Target, a DUF6950 domain-containing protein: MRHRDWTTRLNDVIKAAQGRPFSWGEFDCCLFAADCSNAVCGVDPAEQYRGSYKTEAGAKRALKRRHGSLEAAWDACFARVAVPFIQRGDVVMYEAPAGRSMAVFWAGDYWATTDDGVARVVCEPLSAWRVE

Starting minibinder: QRRRRESLDELERRDREFQRELRRLLREAMRAGPGSKAYYQEEFLRLRRQFSSSPVLRQQVDDVIKYLFN

Backbone model:
Amino acid sequence: MRHRDWTTRLNDVIKAAQGRPFSWGEFDCCLFAADCSNAVCGVDPAEQYRGSYKTEAGAKRALKRRHGSLEAAWDACFARVAVPFIQRGDVVMYEAPAGRSMAVFWAGDYWATTDDGVARVVCEPLSAWRVE
Amino acid sequence: QRRRRESLDELERRDREFQRELRRLLREAMRAGPGSKAYYQEEFLRLRRQFSSSPVLRQQVDDVIKYLFN
């Protein structure tokens, strides 16, 4: 169930994230999406991952060990939603230049970590989850 | 979008209005059945034109039309 003020909470998370530098295990594409999910509904798909890895390879090992895949980690928390029914505050998986990444739908755009920080990204969702 | 120096708050308000209207039309179209196809296709296209400055919102309309009407 979403917080009563989830729109304010999510907006604030995205505002704060725009100035935050990328760091594996502290602030990366999966952790940003999980921060958004936590702001919307209090569920943190990344709770057990935070601070447990320091590199991309470490992230992949942690993910494989715990859930098996990024999709499985999100499936453990939320139901899938078809692309036409994506709503504000939902998260999607898409193919970024560096590999599979997560984005949140907000303010008429998809938001994700990039080389230049959190920004609007062009994405075609491969999978989507109802964050609630 | 950024060409007009719109803040995140302004973009959110515009998106909220769009999403409310999109959801309303979707619910109505699903209840109305196939006899109202032409009417709702035109209503979705009118919404699309109203928010034509956003490629993402335009794509959402196109996805919904495809889902409902093939």

All structures and outcomes here are computed predictions, unverified by measurement.

## Variant 1

Does Q1D+L8Y+E12I give the binder better affinity than the starting design has?

Prediction: No, poorer affinity is expected. In binder helix 1, I12 still touches target W106 but cannot keep the glutamate's salt bridge to target R88. Binder Y8 gains hydrogen bonds to target N11 and W106 while leaving I14 and K15, and binder D9 loses its hydrogen bond to N11. Position 1 makes no lasting contact either way.

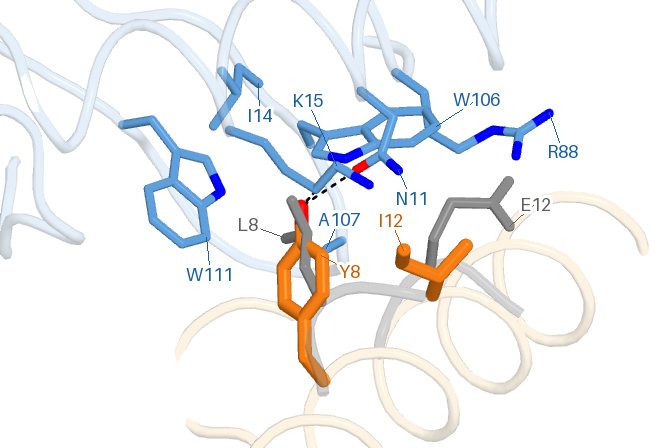
L8Y+E12I near target N11, R88, W106 and W111, with old side chains gray, new ones orange and target residues blue. Here and below, any dashes link polar atoms that lie close in one sampled model; the text counts only contacts that most of the models share.

## Variant 2

Is R2E+L57I+Q60P a good idea or a bad one for binding?

Prediction: A bad idea; modelled binding drops sharply, and the binder cannot be placed reliably. In helix 3, binder L57 had rested on target G108, and binder Q60 had hydrogen-bonded to the target's I86 backbone. Proline cannot donate that bond and may distort the helix, though its effect is not isolated.

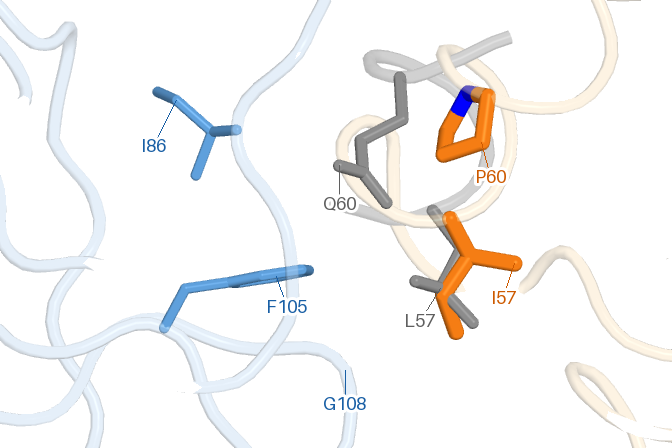
L57I+Q60P with target I86, F105 and G108.

## Variant 3

Is Q1I+L8E+L57F likely to make the binder stickier toward the target?

Prediction: No, it is predicted to be far less sticky. The binder sits differently, with none of the substituted residues in steady contact. Its L8 had nestled against target N11, I14, K15 and W111, a partly hydrophobic patch that probably accommodates a charged glutamate poorly.

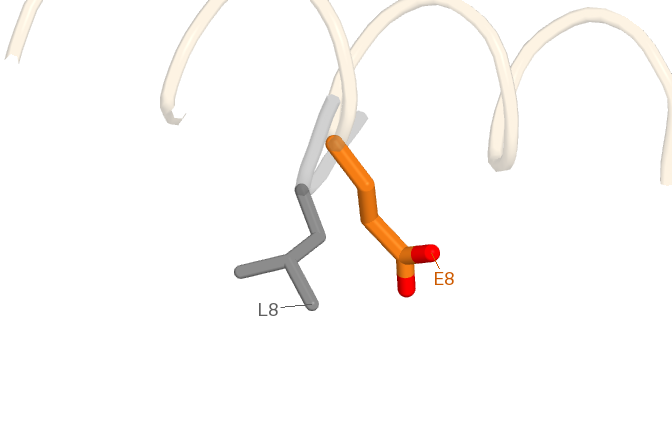
L8E, with the old binder laid onto the new pose and no target residue close enough to draw.

## Variant 4

Which better describes Q1D+D15Q+R16E: a stronger binder than the starting design, or a weaker one?

Prediction: A much weaker one in the model, with no dependable placement. In helix 1, binder D15 had hydrogen-bonded to the target backbone at A107 and G108, and both it and binder R16 had touched target R88. Disturbing this cluster may be responsible.

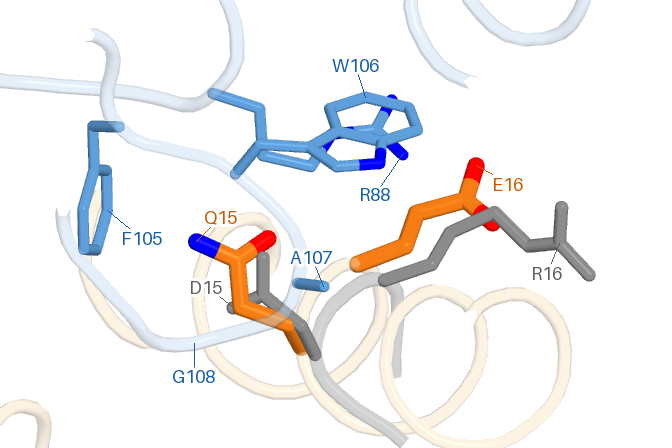
D15Q+R16E with target R88, A107 and G108.

## Variant 5

Does R3F+D15A+D63Y improve recognition of the target?

Prediction: Yes, computed recognition improves greatly, and this becomes the best design so far. In helix 3, binder Y63 spreads across target V83, P84 and P125, where aspartate reached only P84. Binder A15 gives up the backbone hydrogen bonds of D15 but still touches target A107, while binder E12 gains a hydrogen bond to the A107 backbone and packing against target R88 and A107. Binder Q60 loses its bond to target I86, and binder F3, in a loop, makes no lasting contact. The broad ring and the room left by alanine may both help.

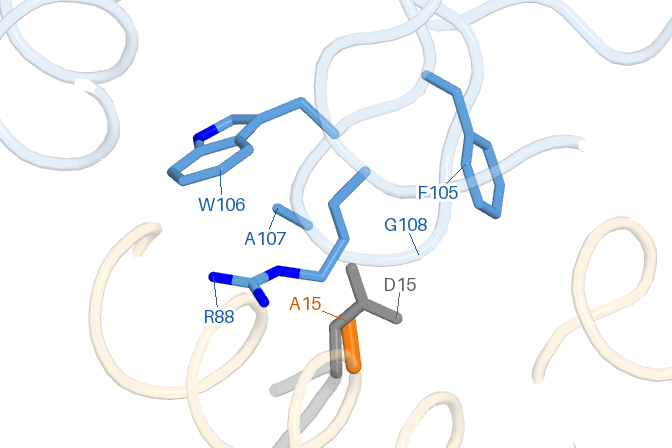
D15A with target R88, W106, A107 and G108.

## Variant 6

Does L8Q+E12G give better affinity than the best design so far has?

Prediction: No, far poorer affinity is expected, and no convincing complex emerges. Glutamine makes binder position 8 polar where leucine lay against target W111. Glycine removes the binder's salt bridge to target R88 and may also loosen helix 1.

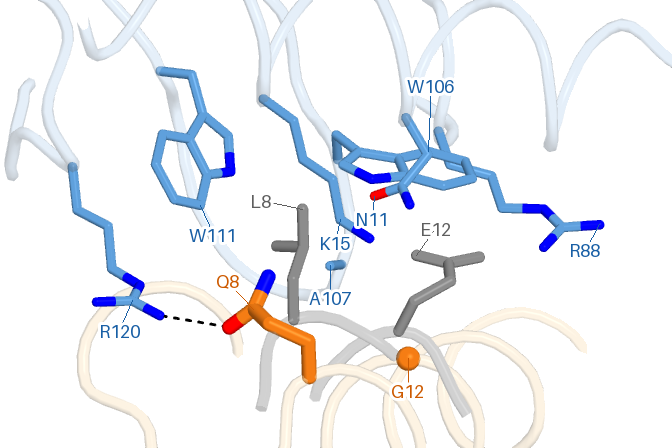
L8Q+E12G with target N11, R88, W106 and W111.

## Variant 7

What about E12Q+Q60N+Y67W: good or bad for binding?

Prediction: Bad; predicted binding falls steeply, leaving the binder's position uncertain. Binder Q12 lacks the charge that paired with target R88. In helix 3, binder N60 may be too short to reach the target backbone at V83 and P84, and binder W67 enlarges a ring that lay on target P84 and F85. Any of these could contribute.

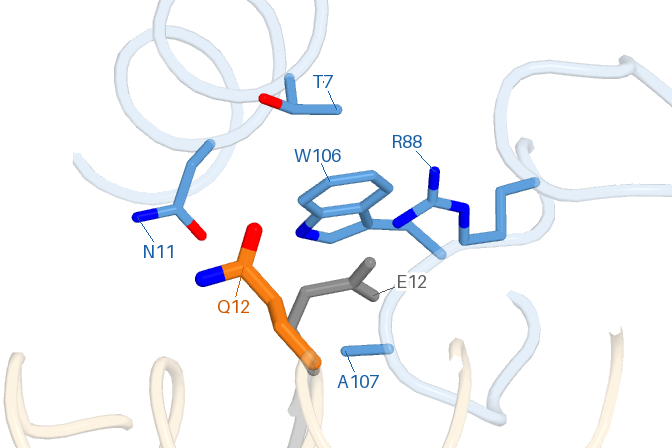
E12Q with target R88, W106 and A107.

## Variant 8

Is E12Y+Q19Y+S54N likely to make the binder stickier?

Prediction: No, it is expected to be much less sticky, with no trustworthy bound arrangement. Bulky rings replace binder E12 and Q19, both facing target R88 from helix 1, and the salt bridge is forfeited. The binder's loop residue S54 had hydrogen-bonded to the target's G108 backbone, so that substitution may matter too.

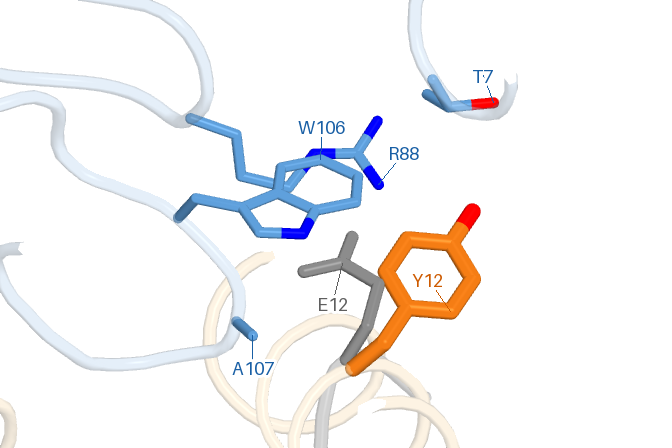
E12Y with target T7, R88, W106 and A107.

## Variant 9

Is R23Q+L26F+L57M a stronger binder than the best design so far, or a weaker one?

Prediction: A far weaker one, as modelled. Binder helix 1 loses the hydrogen bond from R23 to target Q87 and the contact of L26 with target F85. Binder M57 leaves target F105 and only grazes G108, while binder Q19 lets go of target Q87 and R88. A new contact between binder P55 and target V122 apparently cannot compensate.

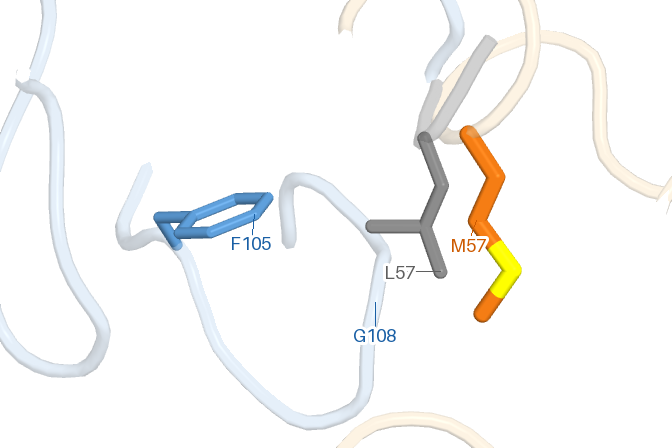
L57M with target F105 and G108.

## Variant 10

Does Q59W+Q60I confer improved recognition of the target?

Prediction: No, predicted recognition worsens greatly, and the binder finds no reliable seat. Both helix 3 glutamines had hydrogen-bonded to the target backbone, Q59 at C123 and Q60 at V83 and P84. Their largely hydrophobic replacements probably cannot reproduce those bonds.

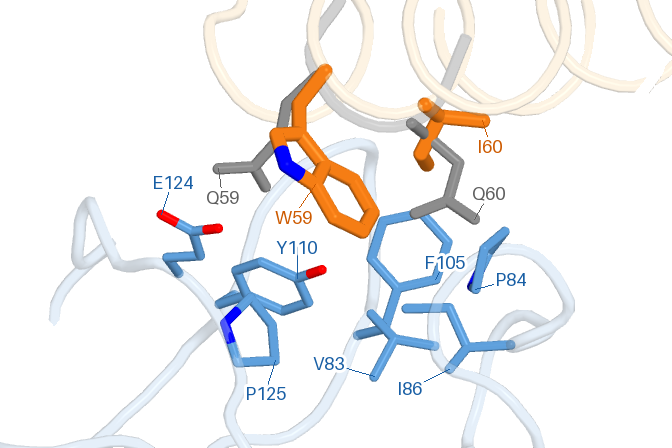
Q59W+Q60I with target V83, P84, F105 and E124.

## Variant 11

Does L26N+V56Y raise affinity above that of the best design so far?

Prediction: No, computed affinity is poorer. Polar N26 on the binder loses the leucine's contact with target F85. In helix 3, binder Y56 keeps target F105 and Y110 and hydrogen-bonds to the C123 backbone, but leaves G108 and D109. Binder helix 1 also loses packing around target Q87 and R88, perhaps because the larger ring shifts the binder.

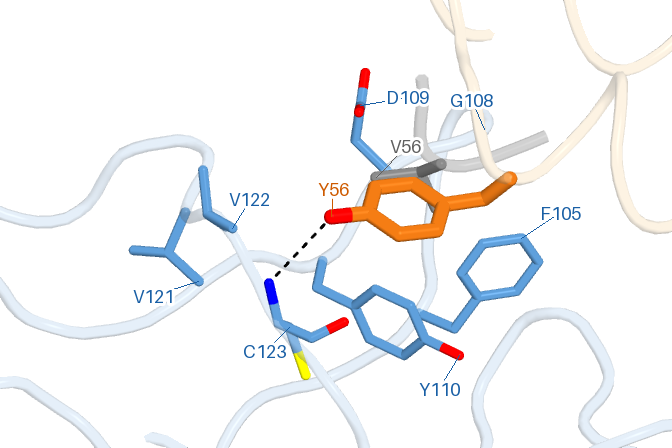
V56Y with target F105, G108, Y110 and C123.

## Variant 12

And L11M+Q19L+V56L: good idea or bad idea for binding?

Prediction: Bad idea; binding is expected to drop. In helix 1, binder M11 gains packing on target R120, while binder L19 reaches target F105 but sacrifices the hydrogen bond to the R88 backbone. Binder L56 trades target F105 and G108 for V122, and binder L57 also leaves F105. The smaller valine may fit here better than either leucine or tyrosine.

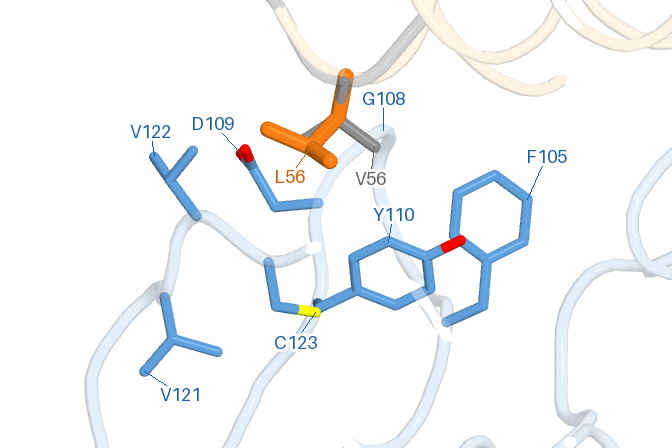
V56L with target F105, D109, Y110 and V122.

## Variant 13

Is L8N+R16W+Q60F likely to make the binder stickier toward the target?

Prediction: No, the modelled binder is far less sticky. Its F60 lies against target P84, I86 and F105 without the glutamine's hydrogen bonds, and its W16 stays on target R88. Binder N8 abandons target N11, K15 and W111, and binder D9 loses its bonds to N11 and K15. The added aromatic packing seems not to repay these losses.

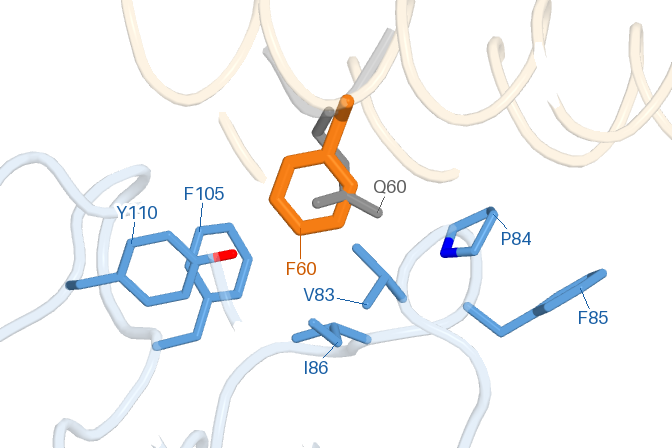
Q60F with target V83, P84, I86 and F105.

## Variant 14

Which better describes L11K+Q19E: stronger than the best design so far, or weaker?

Prediction: A stronger binder in the model, and both substitutions are carried forward. Binder E19 keeps the glutamine's contacts with target Q87 and R88 and adds a salt bridge to R88. Where leucine only brushed the target, binder K11 rests on target A107 and forms a salt bridge with D109, though it lies near the like-charged target R120. Either new charge pair, or both, could explain the gain.

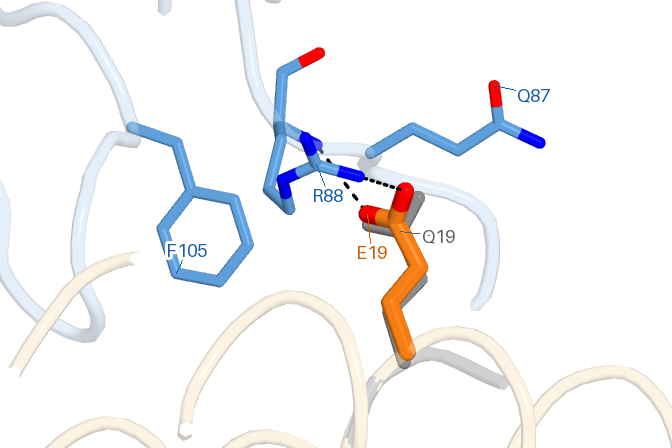
Q19E with target Q87, R88 and F105.

## Variant 15

Does R16Y+E19T improve recognition of the target?

Prediction: No, computed recognition worsens. Binder Y16 touches target R88, as arginine did. Binder T19 scarcely reaches R88, losing the salt bridge, the backbone hydrogen bond and the contact with target Q87. Threonine's shortness and lack of charge are plausible causes.

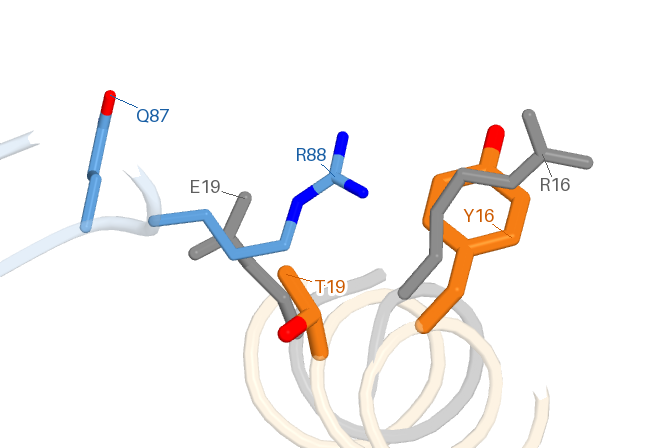
R16Y+E19T with target Q87 and R88.

## Variant 16

Does V56F+L57F+Y63F give better affinity than the best design so far has?

Prediction: No, predicted affinity is far poorer. Binder F56 loses target D109, and binder F57 loses target F105. Lacking a hydroxyl, binder F63 gives up a hydrogen bond to target E124, and it also leaves P125. Adjacent rings at 56 and 57 may crowd this face of helix 3.

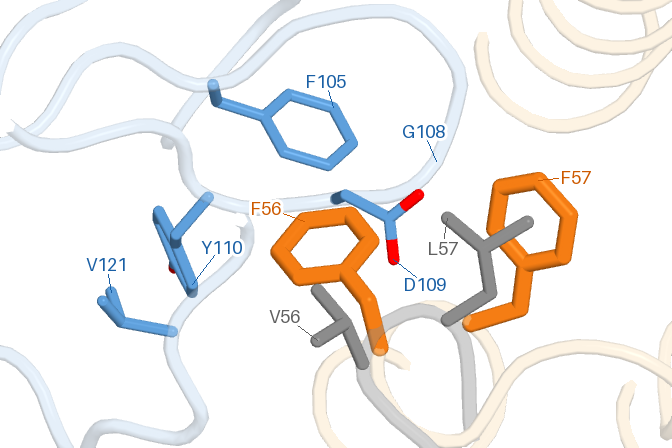
V56F+L57F with target F105, G108, D109 and Y110.

## What the target wants

The best design overall carries R3F+L11K+D15A+Q19E+D63Y and is predicted to bind far better than the start: QRFRRESLDEKERRAREFERELRRLLREAMRAGPGSKAYYQEEFLRLRRQFSSSPVLRQQVDYVIKYLFN

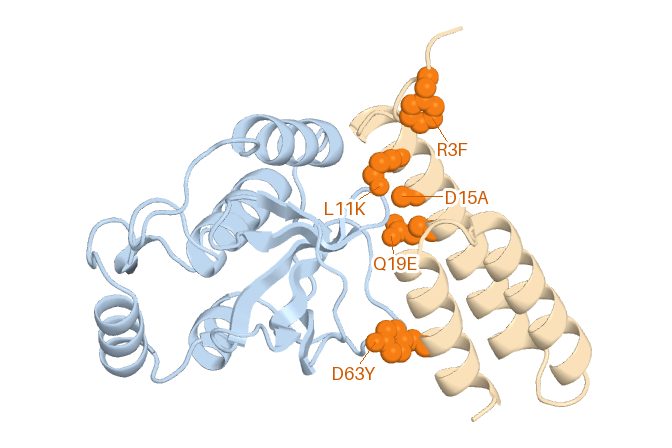
The whole final complex, with the target pale blue, the binder pale orange and side chains that differ from the start as orange spheres.

On binder helix 1, the predictions favor glutamates at 12 and 19 to pair with target R88, and a small alanine at 15 against target A107. Binder D9 and K11 add charge pairs with target K15 and D109, respectively. Leucine suits binder position 8, beside target I14 and W111, and position 26, beside target F85.

On binder helix 3, they favor modest aliphatic side chains, V56 and L57, over target F105 and G108, and glutamines at 59 and 60 to hydrogen-bond to the target backbone. Binder tyrosines at 63 and 67 cover the surface around target P84, with Y63 also bonding to target E124.

The predictions argue against removing the binder's negative charges near target R88, making position 8 polar, enlarging 56 or 57, or replacing Q60. Because every variant combines substitutions, each of these single-position preferences remains an inference.